The surface that this nanobody covered on its target, a bacterial DUF2200 domain-containing protein, was made of several helical segments and neighbouring loops, with lysine, arginine and histidine side chains set among nonpolar ones. All structures and binding effects described here were computed and would need confirming by experiment.

Target sequence: MAGHRIFGTPVAAVYPHYLAKVERKGHTKAELDTVIEWLTGFDDRALAQHLADETSFEDFFAAAHLNPNAPLITGVICGVRIEELEDPLMRQIRYLDKLVDEVAKGRPMAKVLRTT

Starting nanobody sequence: DVQLVESGGGLVQAGGSLRLSCAASGFDFDIYNMYWGRQAPGKGREWVSGIDPDGDTIAYASSVKGRFTISRDNAKNTLYLQMNNLKPEDTALYYCARDIIMSNDPDDFDYWGQGTQVTVSS

Folding the sequences together gives this model.
Amino acid sequence: MAGHRIFGTPVAAVYPHYLAKVERKGHTKAELDTVIEWLTGFDDRALAQHLADETSFEDFFAAAHLNPNAPLITGVICGVRIEELEDPLMRQIRYLDKLVDEVAKGRPMAKVLRTT
Amino acid sequence: DVQLVESGGGLVQAGGSLRLSCAASGFDFDIYNMYWGRQAPGKGREWVSGIDPDGDTIAYASSVKGRFTISRDNAKNTLYLQMNNLKPEDTALYYCARDIIMSNDPDDFDYWGQGTQVTVSS
């Protein structure tokens, strides 16, 4: 089920919108980067390099070491039930959308970063 | 320059229908989530509906679900809202909006049009 337009979109094109979302609600770039890095396994340097390189979402997640607890990210984001998504790449992108939304809504970081 | 131009508003009796259009220009429409929002006089902006770039993900506010249908035509760079069974509480300025992220919070929209007035009389 590849071929969704977001797959070829640079993460750098979307990142400022995530940042604006969390900052508008009184949250920080550090909190945003923390959830991205938790999900993907990237550190600060790798994330910055992907943004500078305009890495597509497809290539971004292909390079990632997806957190093994990512499947614990469930529920609805903007009318989409994440656990019902069939395409793995779409699901990974919606995981990120969900985490960013939770940061913006002020969910404690200890709960946002899923643990067993 | 980004433009979103809404049309199709007007005065309609309760129980009636209207179809809104939003003509988009100045950006790559095909990669944006598109939204309808509304604002009644003296009220805050309310998210009404959203649709992803491919039309695969569609969501509605609970107040309009089952009555309103969002759609898009990427070949024509146009967003639509079919509104059926209109109620007086649907009276508002209706605007289309875009954002590259999925959201149901109007504060997240990075651009929105001037809107088209819908007035539903009892």
């Amino acid at each position: 089920m590849a071929g969704h337009r977001i797959f070829g979109t640079p993460v750098a094109a979307v990142y400022p919108h995530y940042l604006a979302k969390v900052e508008r609600k009184g949250h920080t770039k550090a909190e945003l980067d923390t959830v991205i890095e938790w999900l993907t396994g990237f550190d600060d340097r790798a994330l910055a390099q992907h943004l500078a390189d305009e890495t597509s979402f497809e290539d971004f997640f292909a390079a990632a070491h997806l957190n093994p607890n990512a499947p614990l990210i469930t529920g609805v984001i903007c009318g989409v039930r994440i656990e019902e998504l069939e395409d793995p790449l779409m699901r990974q992108i919606r995981y990120l959308d969900k985490l960013v939304d939770e940061v913006a809504k002020g969910r404690p970081m200890a709960k946002v970063l899923r643990t067993t | 320059d980004v433009q979103l131009v809404e049309s199709g508003g007007g005065l309609v009796q309760a129980g009636g229908s209207l179809r809104l259009s939003c003509a988009a220009s100045g950006f790559d429409f095909d990669i944006y989530n598109m939204y309808w929002g509304r604002q009644a006089p003296g009220k805050g902006r309310e998210w009404v509906s959203g649709i992803d770039p491919d039309g695969d993900t569609i969501a509605y506010a609970s107040s309009v679900k089952g009555r309103f249908t969002i759609s898009r035509d990427n070949a024509k760079n146009t967003l639509y809202l079919q509104m059926n069974n209109l109620k007086p509480e649907d009276t508002a300025l209706y605007y289309c909006a875009r954002d590259i992220i999925m959201s149901n919070d109007p504060d997240d929209f990075d651009y929105w049009g001037q809107g088209t007035q819908v007035t539903v009389s009892s």

With residues numbered sequentially along each chain, not by an antibody scheme, the binder's CDR1 loop met target R5, and CDR2 reached H4, R5 and V80. CDR3 lay along the helix running from V14 to K25 and also reached C78 and R94. Each candidate was made from the best design so far, the incumbent, and compared with it.

The predicted affinity of the M102L variant came out ahead of the starting design, and it became the incumbent. In CDR3, leucine rested against target C78 and R94, as methionine had. With the partners unchanged, the gain may have come from a less flexible side chain fitting the same site.

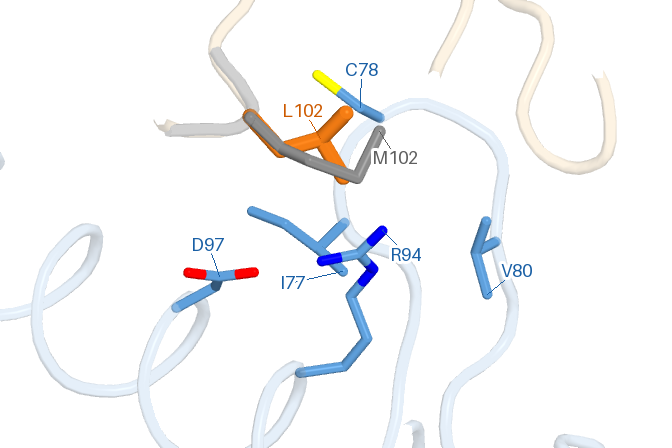
M102L beside target C78, R94 and D97, with the old side chain gray, the new one orange and target residues blue. In every panel, a dashed line is a polar contact in that particular model; the description keeps to bonds found in a majority of the models.

In modelled binding, D54W + I101N underperformed the incumbent. In CDR2, tryptophan gave up a hydrogen bond to target H4 while spreading onto I6, M90 and R94. In CDR3, asparagine lost isoleucine's contact with target H17 and Y18 and hydrogen-bonded to K21 and D97. The pose shifted, and binder D105 lost its salt bridge to target K25. Neither substitution could be blamed alone.

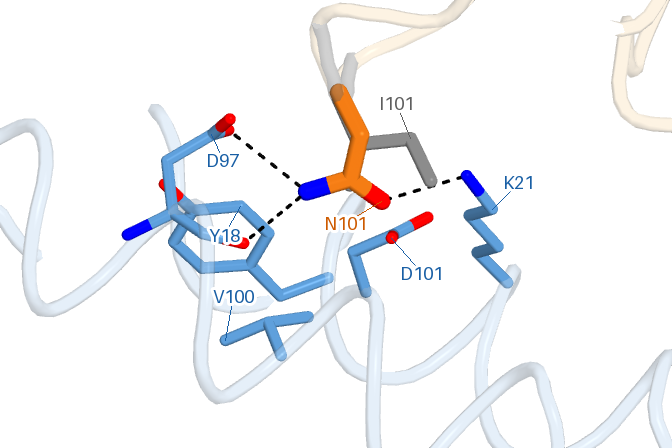
I101N near target Y18, K21 and D97, with the old binder laid onto the new pose.

The model suggested that D99S left affinity higher than before, and it was carried forward. The CDR3 aspartate had hydrogen-bonded to target H17, whereas serine made no lasting contact. Possibly that bond had not repaid the cost of stripping water from a charged group.

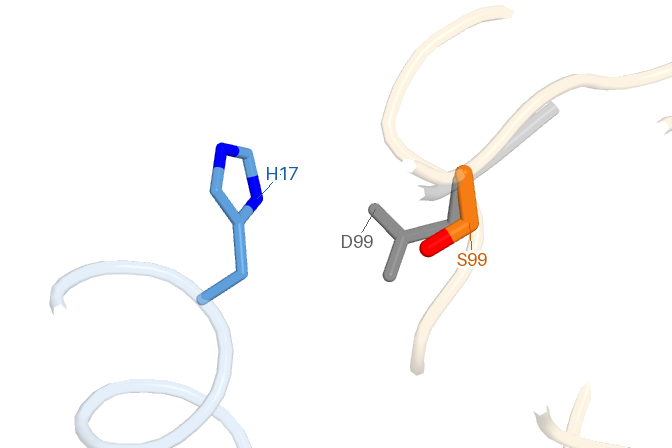
D99S beside target H17.

The computed effect of P53T was about neutral for binding, so proline stayed. This CDR2 proline had leaned on target R5, while threonine only grazed H4 and R5. Hydrogen bonding to H4 passed from binder D54 and D56 to D52, and CDR1 gained contact with R5, so gains and losses may have cancelled.

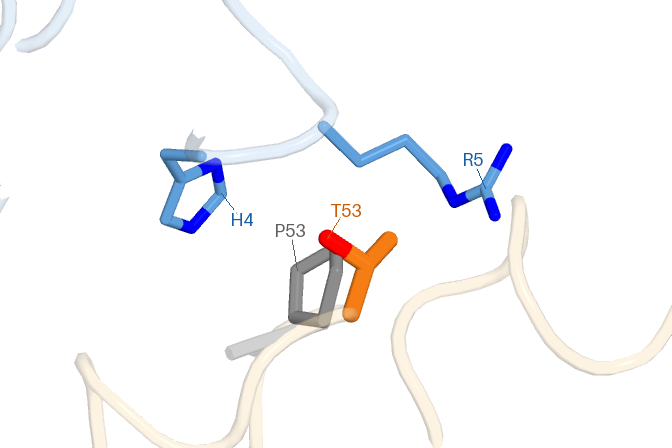
P53T beside target H4 and R5.

Set against the incumbent, D108S came out far behind in predicted affinity. The CDR3 aspartate had formed salt bridges with target K21 and R24, which serine scarcely reached, and some CDR2 contacts also lapsed. Those basic residues lay about a helical turn apart, an arrangement that probably suited a shared carboxylate.

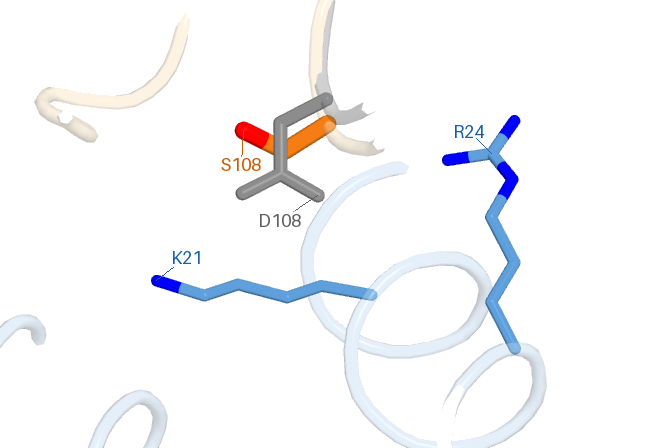
D108S beside target K21 and R24.

The S103F variant was predicted to underperform the incumbent by a wide margin. Serine in this CDR3 position had only brushed target K21 and C78, and phenylalanine added just a glancing contact with I77. New polar contacts elsewhere did not rescue it. The contacts left the loss unexplained, though the ring may have been too bulky for the loop.

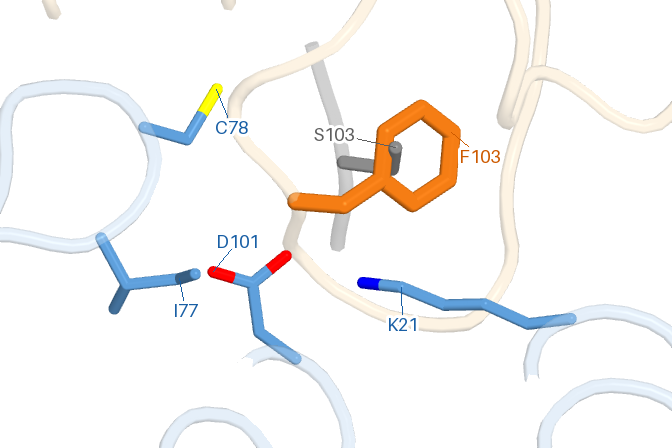
S103F among target K21, I77, C78 and D101.

According to the model, P53Q + S103T raised affinity, and the pair joined the incumbent. Glutamine lay against target H4 as well as R5, while threonine kept serine's faint contacts. Binder I31 gained contact with R5, and binder D52 took over hydrogen bonding to H4. Similar shifts had accompanied the neutral P53T, so they were not an evident cause, and neither substitution could be credited separately.

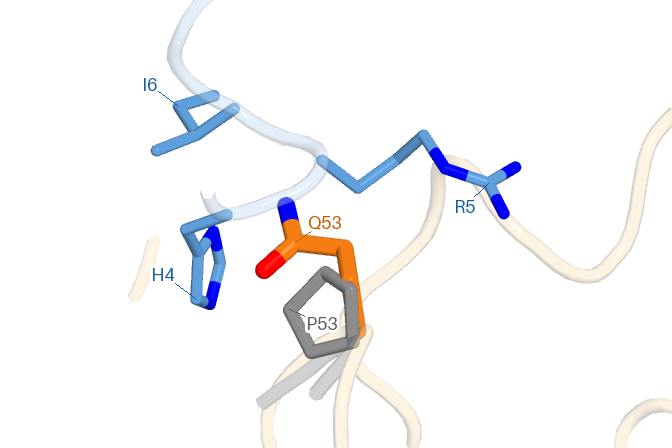
P53Q beside target H4, R5 and I6.

Made on this new incumbent, D108S was computed to be strongly unfavorable for binding. The salt bridges to target K21 and R24 vanished again, this time with no losses elsewhere, which strengthened the inference that the charge pairing itself mattered.

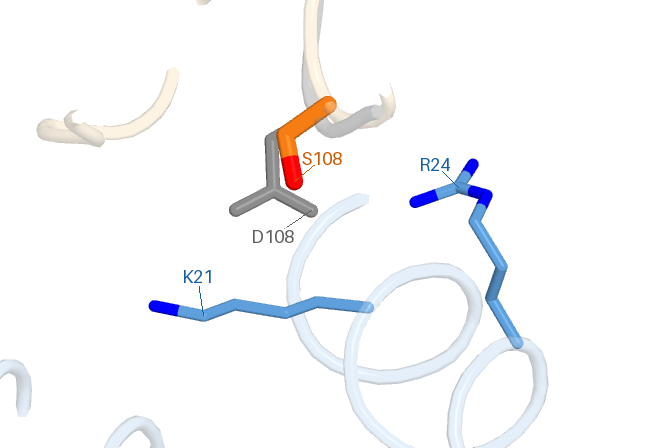
D108S with target K21 and R24.

The expected affinity of Q53A + D108S fell far behind the incumbent's. Alanine lost glutamine's hold on target H4 and R5, neighbouring CDR2 hydrogen bonds lapsed, and serine again forfeited the salt bridges. Because D108S alone had been so costly, the candidate said little about alanine.

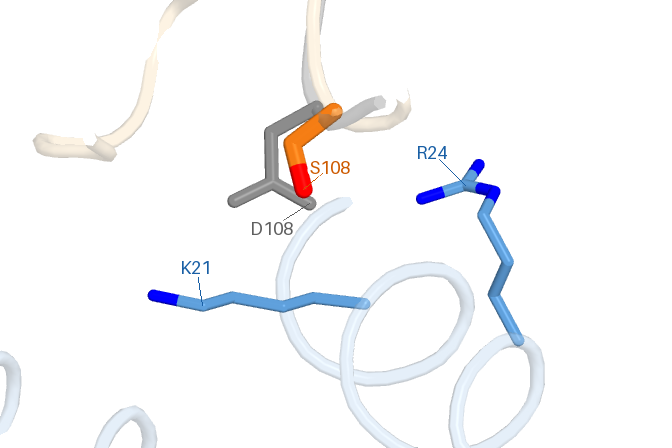
D108S, from Q53A + D108S, beside target K21 and R24.

Modelled binding of D28T outperformed the incumbent, and threonine was kept. The CDR1 aspartate had made no persistent target contact, and threonine only skimmed target R5. So light a touch did not explain the improvement.

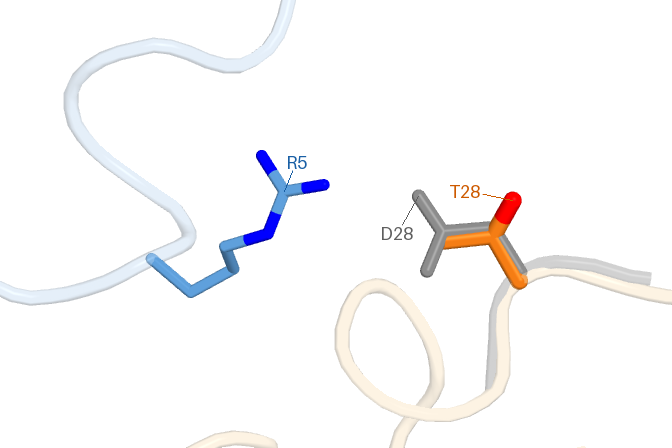
D28T near target R5.

The model indicated that D30Y left affinity lower than before. Tyrosine in CDR1 still lay against target R5 but could not replace aspartate's salt bridge, and binder I31 lost its contact with that arginine. Aromatic rings can stack well on arginine, yet this position appeared to prefer an opposite charge.

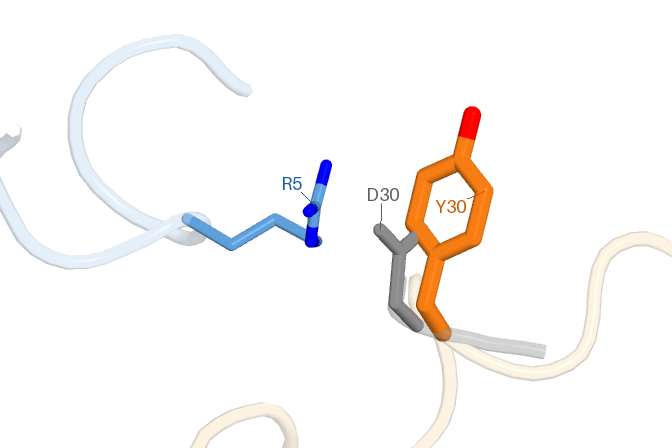
D30Y beside target R5.

For D54E, the predicted effect on binding was roughly neutral, and aspartate remained. Glutamate preserved the contact with target H4 and the hydrogen bond to the R5 backbone, adding some packing against R5. The site seemed to accept a carboxylate at either length.

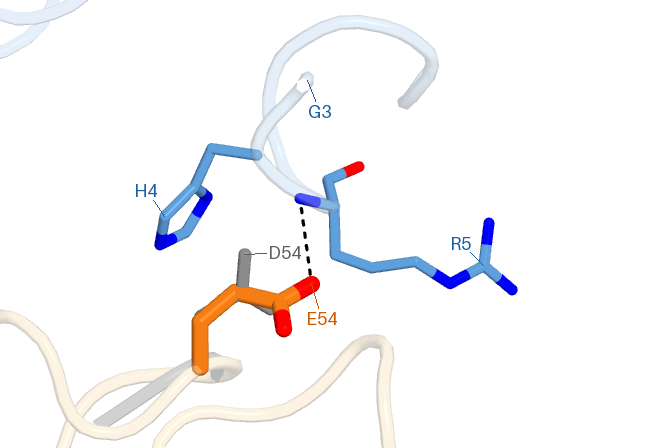
D54E beside target G3, H4 and R5.

The I100S variant came out behind the incumbent in computed affinity. Isoleucine in CDR3 had covered target V14 and H17, whereas serine hydrogen-bonded to H17 and lost V14. The new bond was apparently worth less than the nonpolar surface that isoleucine had buried.

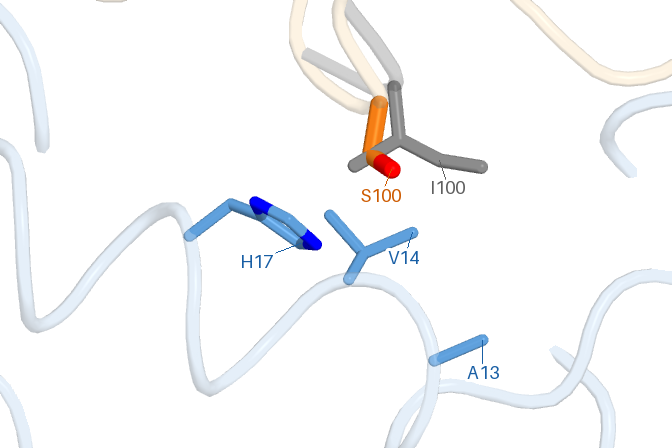
I100S beside target A13, V14 and H17.

In predicted binding, D56S + L102G greatly underperformed the incumbent. Serine in CDR2 retained little of aspartate's contact with target H4, and glycine removed the side chain that had rested on C78 and R94. Binder D54 also lost its bond to the target R5 backbone, and binder A59 parted from C78. Lost packing and a looser CDR3 were plausible causes, though the substitutions were not tested apart.

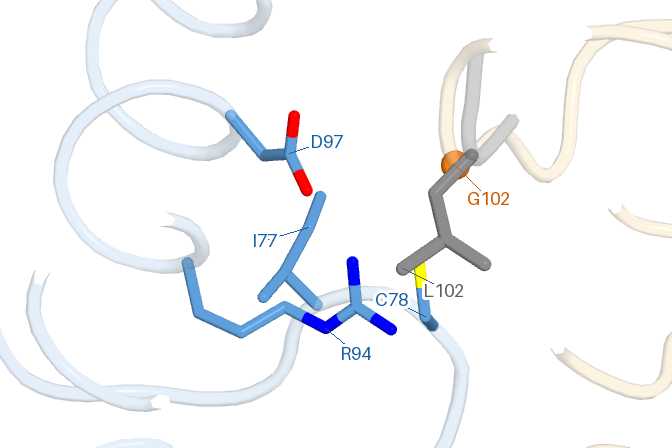
L102G among target I77, C78, R94 and D97.

The model suggested that T103M left affinity far lower. Methionine, like threonine, made only marginal contact with target K21 and C78, so the contacts offered no explanation. Together with S103F, however, the result implied that position 103 tolerated only small side chains.

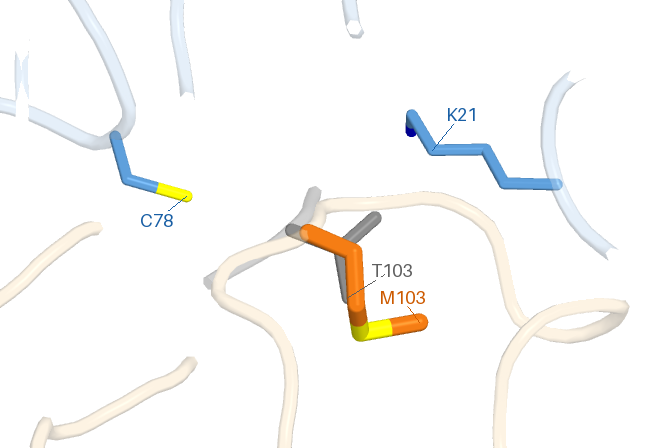
T103M beside target K21 and C78.

The computed effect of T28E + Q53F was highly unfavorable for binding. Glutamate turned a faint contact with target R5 into a salt bridge, while phenylalanine kept H4 but exchanged R5 for I6. Binder D52 lost its hydrogen bond to target H4, binder D54 switched its bond from the R5 backbone to H4, and binder I101 left target H17. Whichever substitution was responsible, an added salt bridge had not ensured a better interface.

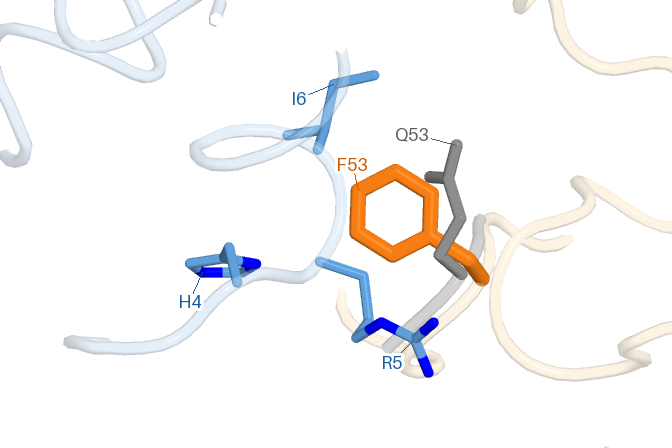
Q53F beside target H4, R5 and I6.

Set against the incumbent, T57L + A59F came out behind in predicted affinity. Both CDR2 positions kept their partners, target V80 and C78 respectively, while leucine also reached R94 and phenylalanine reached V80. The wider contact did not account for the decline, although crowding beside this target loop was one possibility.

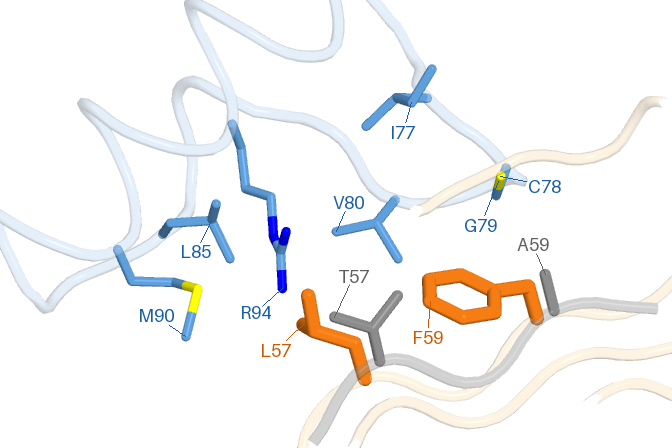
T57L + A59F beside target C78, V80 and R94.

Modelled binding of A59G paralleled that of the incumbent, which stayed in place. Alanine's packing against target C78 gave way to a hydrogen bond between their backbones, and binder T57 gained a hydrogen bond to target R94. These may have offset the missing methyl group.

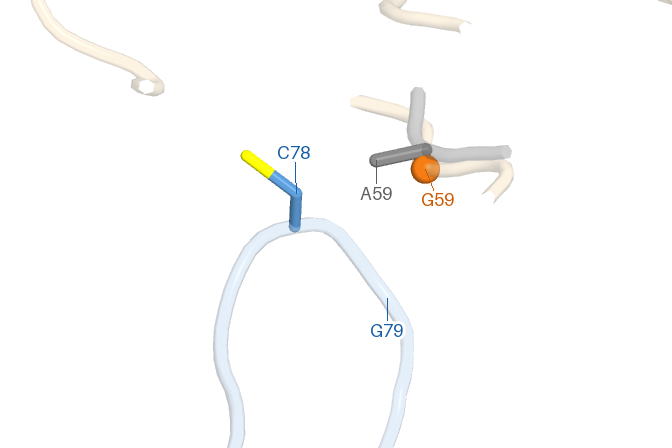
A59G beside target C78 and G79.

By the model's estimate, L102D left affinity far lower than before. Aspartate kept leucine's contact with target C78 and formed a salt bridge with R94, but it also sat close to the negatively charged target D97. Repulsion and the cost of burying a charge probably outweighed the new pairing.

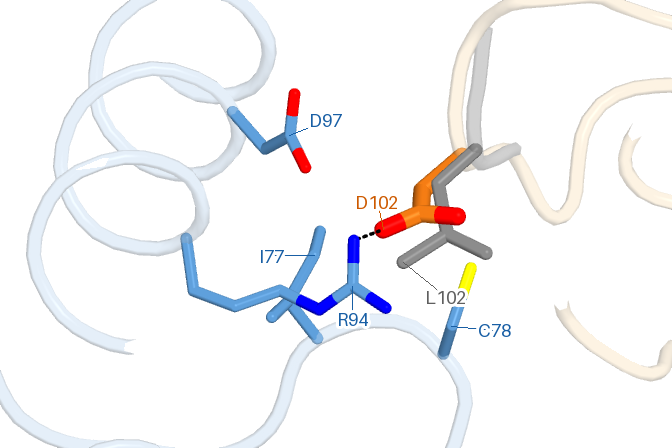
L102D among target I77, C78, R94 and D97.

The best design overall carried D28T + P53Q + D99S + M102L + S103T. Its predicted binding ranked far above that of the start, and its interface was modelled with confidence.

Final nanobody sequence: DVQLVESGGGLVQAGGSLRLSCAASGFTFDIYNMYWGRQAPGKGREWVSGIDQDGDTIAYASSVKGRFTISRDNAKNTLYLQMNNLKPEDTALYYCARSIILTNDPDDFDYWGQGTQVTVSS

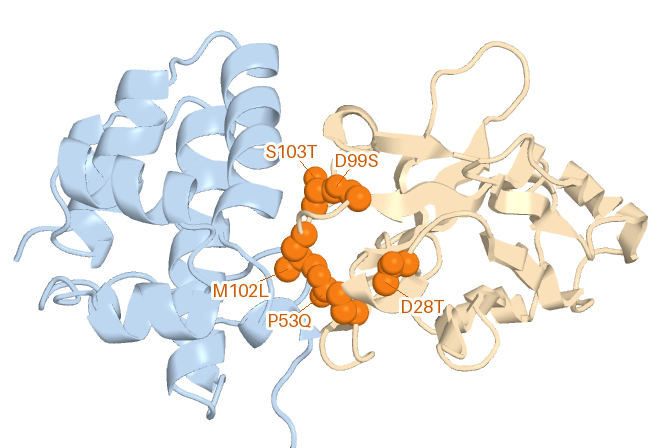
The final complex, with the target pale blue, the binder pale orange and side chains that differ from the start as orange spheres.

The predictions favored a binder that met this target's basic residues with well-placed acids. The clearest case was D108 against target K21 and R24, followed by D30 against target R5. Binder D105 and D107 paired with target K25 in the final model but were never varied. Nonpolar side chains were preferred in the middle of CDR3: isoleucine at 100 over target V14 and H17, and leucine at 102 against C78 and R94. Binder I101 lay on target H17, Y18 and K21, though its contribution was never isolated.

Around that core, the predictions favored small, uncharged residues at binder positions 28, 99 and 103. CDR2 held target H4 and R5 through polar side chains, with either acid serving at 54 and glutamine at 53 supported only in combination with T103. The changes to avoid were removing the charge at 108 or 30, putting serine at 100 or an acid at 102, and adding bulk at 103 or at 57 and 59 together, even where such a change brought a new contact.